# Mutations in a minibinder against a pyridoxamine 5'-phosphate oxidase domain protein

The target was a pyridoxamine 5'-phosphate oxidase N-terminal domain-containing protein from Actinomycetota. Its site combined a largely nonpolar patch, formed by the N-terminal region and a nearby loop, with an aspartate-rich helical stretch.

Target sequence: MTSAEVLRRVADAPIARLATVRDTGAPHIVPVVFAYAAAGVDESADPAIVTAVDHKPKRTHDLARLRAIAHEPRVSVLVDHYDEDWDRLWWIRVDGHARIVDGEAAETARDLLCDKYSQYDDARPEGPAVAVTALTWRWWSADDSLG

Starting binder, 71 residues: SKEENEYRLEQIFPLRVDNEIVQEKIEADLQILKDSSSEKERKHARERLARLFRRKARYNKAIEAHAAAIQ

Every structure and outcome described here was computed, so statements about binding are predictions rather than measurements.

The binder's first helix initially packed against target Ala4, Leu7, Ala38 and Ala39. Its second helix presented basic side chains to target Asp111, Asp115, Asp121 and Asp122.

## Trial 1: H44Y and R51Y

H44Y with R51Y ranked far below the starting design. Binder His44 had hydrogen-bonded to target Asp122, while binder Arg51 had formed a salt bridge with Asp115 and a hydrogen bond to the Cys114 backbone. The variant could not be placed reliably, perhaps because neutral tyrosines suited this acidic surface poorly.

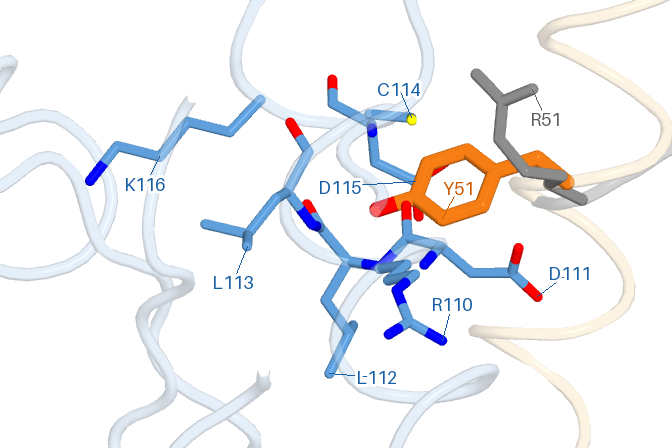
R51Y on the earlier pose, with the old side chain gray, the new one orange and target residues, including Asp111, Cys114 and Asp115, blue. These views use one predicted model apiece and draw its polar contacts as dashes; the text follows the consensus of the predictions, so the two can differ.

## Trial 2: R8Y and K25P

R8Y and K25P together were expected to hurt binding greatly. Binder Arg8 had paired with target Asp46, and binder Lys25 had grazed Asp115 and Lys116. No dependable pose emerged. Tyrosine removed a charge, and proline may have disrupted the first helix.

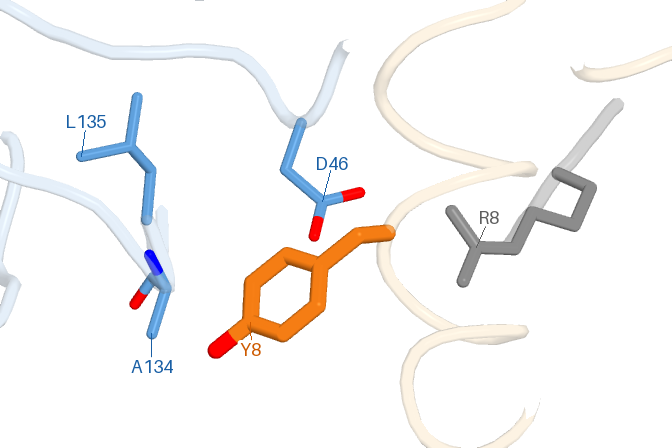
R8Y on the earlier pose, with target Asp46, Ala134 and Leu135.

## Trial 3: I21W, K40N and R51Y

Combining I21W, K40N and R51Y also ranked far lower. Binder Ile21 had rested against target Arg8, while binder Lys40 and Arg51 had paired with Asp122 and Asp115. The variant's position was uncertain, plausibly reflecting the loss of positive charge opposite these aspartates.

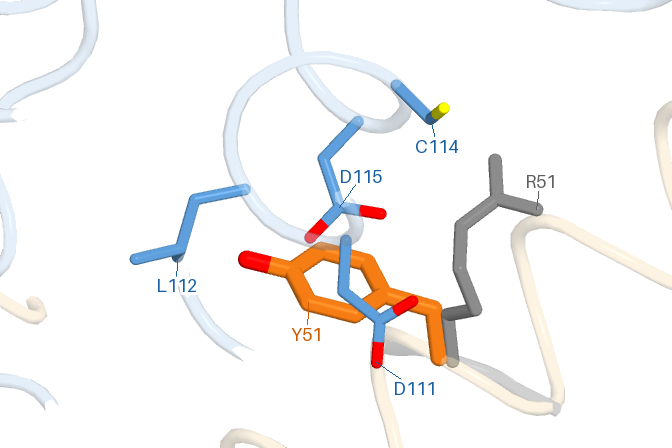
R51Y on the earlier pose, with target Asp111, Leu112, Cys114 and Asp115.

## Trial 4: R8K, E24F and H66N

R8K, E24F and H66N were expected to hurt. The pose shifted, and binder Lys8 only brushed target Leu135 instead of pairing with Asp46. Binder Phe24 lost glutamate's salt bridge to target Arg8, and Asn66 lost histidine's hydrogen bond to the Ala45 backbone. A new salt bridge from binder Lys43 to Asp122 apparently did not compensate.

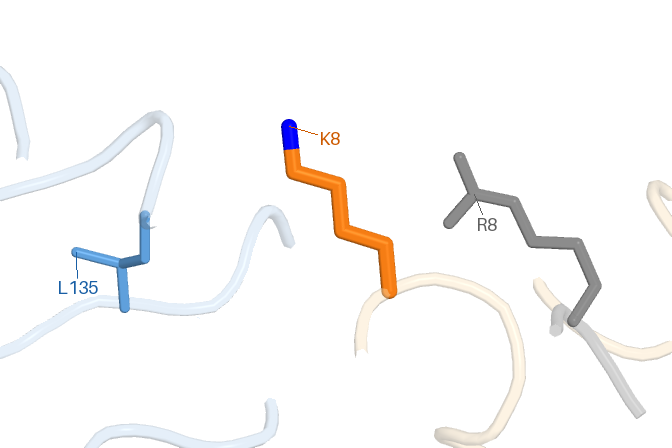
R8K beside target Leu135, with the old binder overlaid on the new pose.

## Trial 5: K25Y, R48K and L52R

The K25Y, R48K and L52R variant ranked far lower. Binder Arg48 had paired with target Asp121, Leu52 had packed on Asp115, and Lys25 had lain at the interface's edge. No reliable complex was predicted, although the net charge was unchanged, suggesting that side-chain shape and placement also mattered.

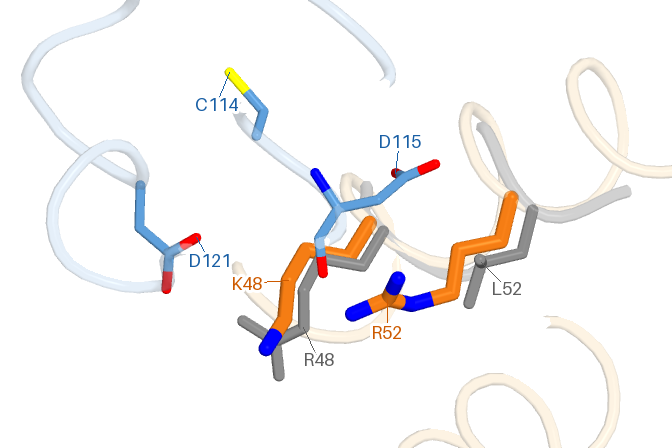
R48K and L52R on the earlier pose, with target Cys114, Asp115 and Asp121.

## Trial 6: I21R and E24R

I21R with E24R ranked higher and became the best design so far. Binder Ile21 and Glu24 had both contacted target Arg8, whereas neither arginine held a steady contact. Elsewhere, binder Lys43 gained a salt bridge to Asp122, but Phe13 and Pro14 lost packing near the target's N-terminus. These contacts did not clearly explain the gain.

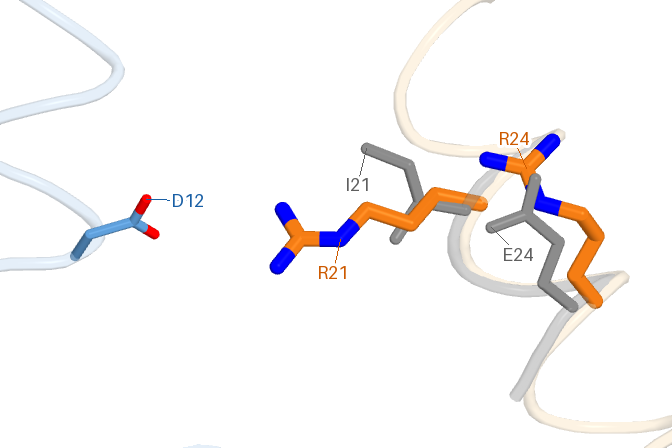
I21R and E24R near target Asp12, with the old binder overlaid on the new pose.

## Trial 7: R51L, R54N and H66F

Against this new best, R51L, R54N and H66F were expected to hurt severely. Binder Arg51 and Arg54 had paired with target Asp115 and Asp111, and their neutral replacements made no lasting contact. The binder adopted a different pose, with Phe66 on target Ala39 instead of Ala45. The lost salt bridges had probably helped orient it.

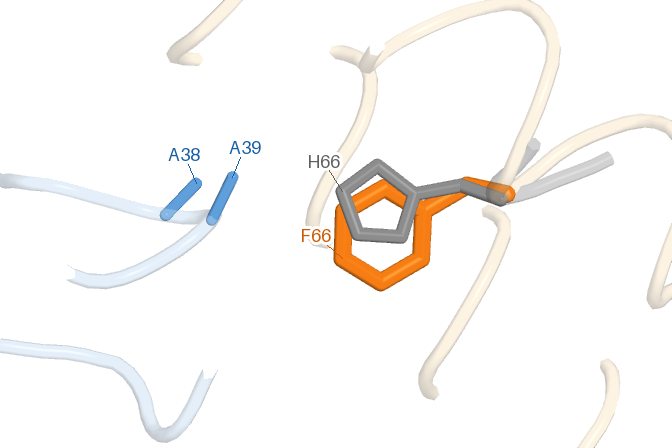
H66F near target Ala38 and Ala39, with the old binder overlaid on the new pose.

## Trial 8: R21I, R54Q and R58N

R21I, R54Q and R58N ranked far lower. The binder sat differently, with its restored Ile21 just reaching target Ala11 and Asp12. Binder Gln54 lost the Asp111 salt bridge, and Asn58 lost arginine's packing on Thr108. Shorter, neutral amides seemed poor substitutes along this target helix.

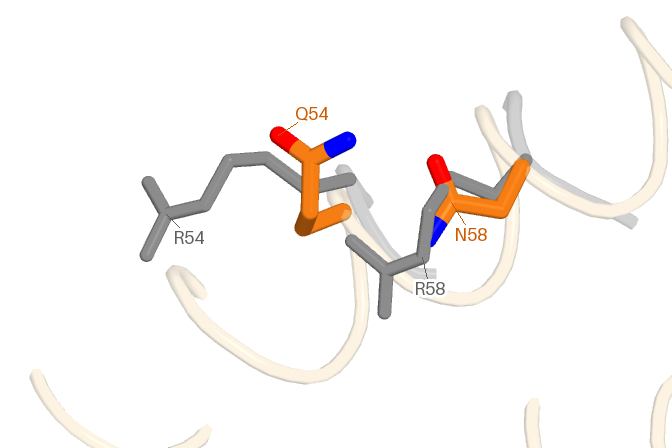
R58N and R54Q, with the old binder overlaid on the new pose and no target residue near enough to draw.

## Trial 9: Y59N

Y59N alone was expected to help, and it was carried forward. Binder Tyr59 had packed on target Ala39, while the smaller asparagine only skimmed Ala38 and Ala39. Binder Phe13 gained packing on Ser3, Ala4 and Leu7, although binder Tyr7 and Arg8 lost their links to Asp46. Removing the ring may have let the helices settle more favorably.

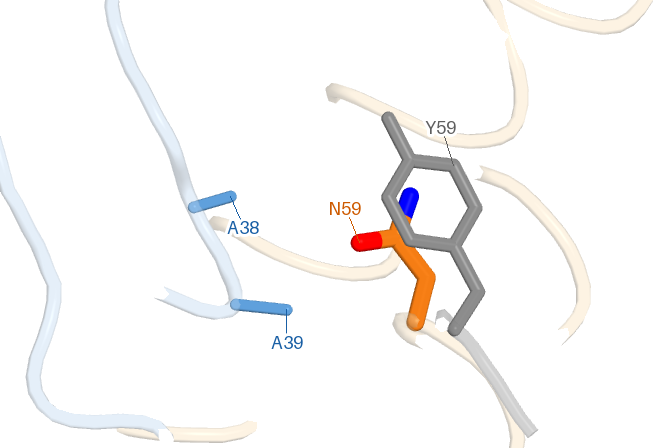
Y59N beside target Ala38 and Ala39.

## Trial 10: L15F and R55S

L15F with R55S fell far down the ranking. Binder Leu15 had covered target Ala38 and Ala39, and Arg55 had packed on Leu112 while pairing with Asp115. The variant lacked a trustworthy pose. Crowding by phenylalanine or lost contact with serine could have contributed.

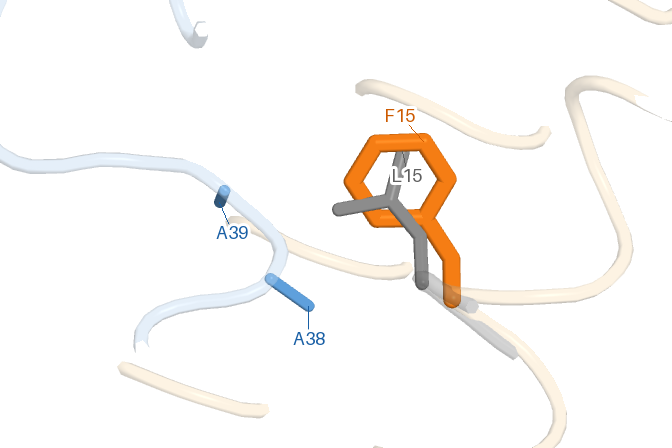
L15F beside target Ala38 and Ala39.

## Trial 11: P14M, R24E and D29N

P14M, R24E and D29N ranked higher, and all were retained. Binder Pro14 had contacted target Leu7, whereas methionine reached both Leu7 and Thr2. Binder positions 24 and 29 had no steady contact before or after, and binder Tyr7 regained its hydrogen bond to Asp46. Methionine's longer side chain and better helix compatibility offered a plausible explanation, but its effect was not isolated.

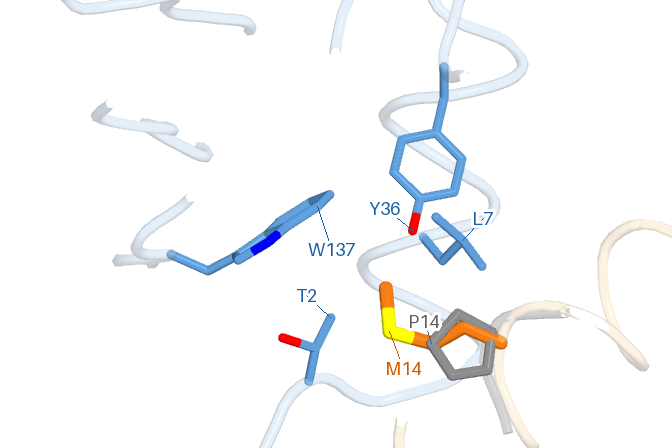
P14M with target Thr2, Leu7, Tyr36 and Trp137.

## Trial 12: Y7L, L15W and R58S

A large loss was expected from Y7L, L15W and R58S. Binder Leu7 could not keep tyrosine's hydrogen bond to target Asp46, and Ser58 no longer reached Thr108. Binder Trp15 still packed on Ala38 and Ala39 and added a hydrogen bond to the Ala38 backbone, which apparently did not offset the other changes.

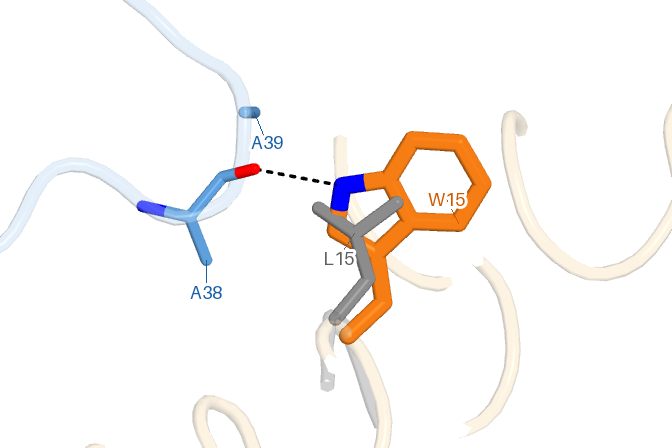
L15W beside target Ala38 and Ala39.

## Trial 13: E47L

E47L ranked about level with the best design so far and was not kept. Binder Glu47 had made only glancing contact with target Asp121, and leucine made no steady contact, consistent with a peripheral position.

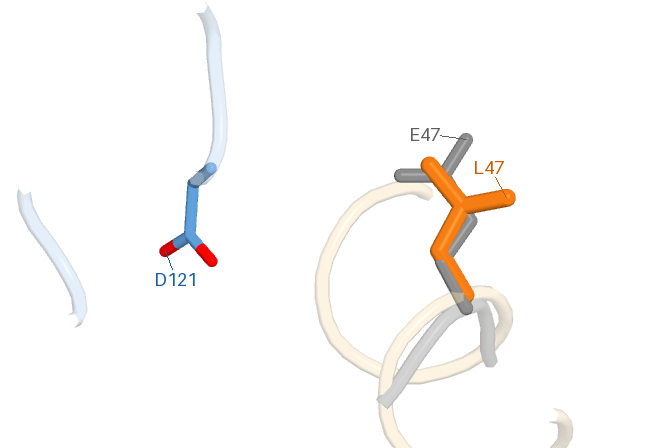
E47L near target Asp121.

## Trial 14: R21I and R55T

R21I with R55T was expected to make little difference and was not adopted. Binder Arg21, which by now paired with target Asp12, gave way to isoleucine packing on target Arg8 and Ala11. Binder Thr55 kept the Leu112 contact but lost the Asp115 salt bridge. New packing, including binder Val17 on Ala4, may have balanced the losses.

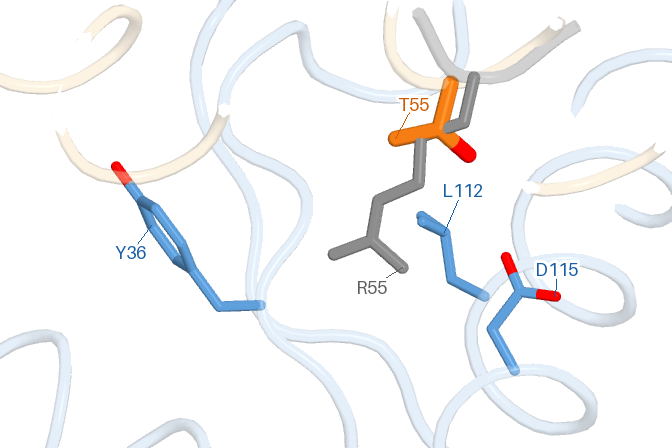
R55T with target Tyr36, Leu112 and Asp115.

## Trial 15: E10A, R48Y and R55K

E10A, R48Y and R55K ranked far lower. Binder Glu10 had hydrogen-bonded to the backbone of target Thr2, while Arg48 and Arg55 had paired with Asp121 and Asp115. The pose became unreliable. Since threonine had been tolerated at position 55, the other mutations were likelier causes, though this remained untested.

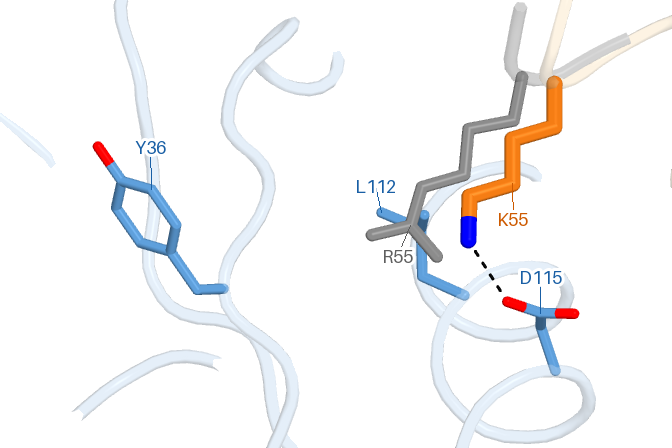
R55K with target Tyr36, Leu112 and Asp115.

## Trial 16: K40R and L52K

K40R with L52K was expected to hurt. Binder Arg40 preserved the salt bridge to target Asp122, and Lys52 turned leucine's faint contact with Asp115 into a salt bridge. Binder Arg58 also paired with Asp111, while Lys25 lost its hydrogen bond to the Asp115 backbone. The contacts did not readily account for the decline.

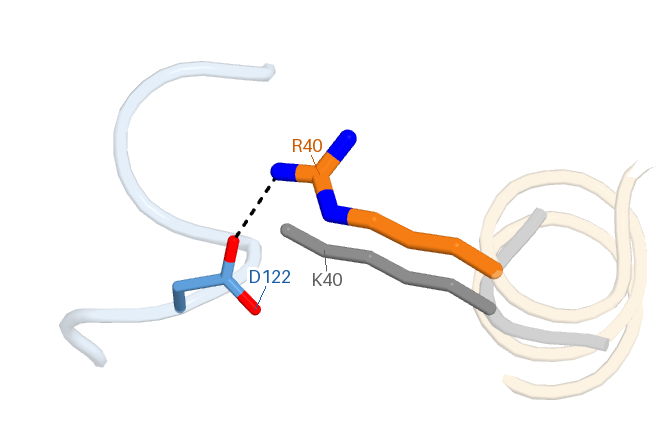
K40R beside target Asp122.

## Final design and target preferences

The best design overall came from trial 11 and differed from the start by P14M, I21R, D29N and Y59N. It ranked far higher than the start, with a confidently predicted interface.

Final sequence: SKEENEYRLEQIFMLRVDNERVQEKIEANLQILKDSSSEKERKHARERLARLFRRKARNNKAIEAHAAAIQ

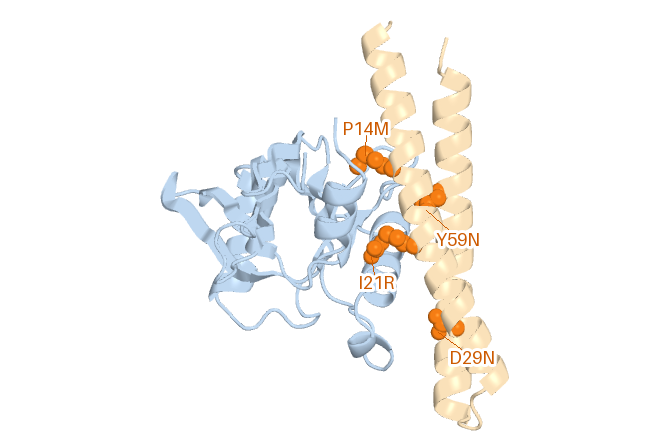
The final complex, with the target pale blue, the binder pale orange and side chains that differ from the start as orange spheres.

The predictions favored a basic second helix, with binder Lys40 and His44 facing target Asp122, Arg48 facing Asp121, Arg51 facing Asp115, and Arg54 facing Asp111. Binder Arg58 added packing on Thr108. Every variant replacing Arg48, Arg51, Arg54 or Arg58 ranked far lower, though always with accompanying mutations.

On the first helix, they favored nonpolar side chains, with binder Phe13 on target Ala4, Met14 on Thr2 and Leu7, and Leu15 on Ala38 and Ala39. Binder Tyr7 and Glu10 supplied flanking hydrogen bonds. Asparagine was preferred to tyrosine at binder position 59, the only gain traced to a single mutation. Position 47 tolerated leucine, and positions 21 and 55 jointly tolerated isoleucine and threonine.

The predictions argued against neutralizing the central arginines and, less directly, against proline at position 25 or aromatic rings at position 15. Extra salt bridges did not by themselves ensure a higher rank.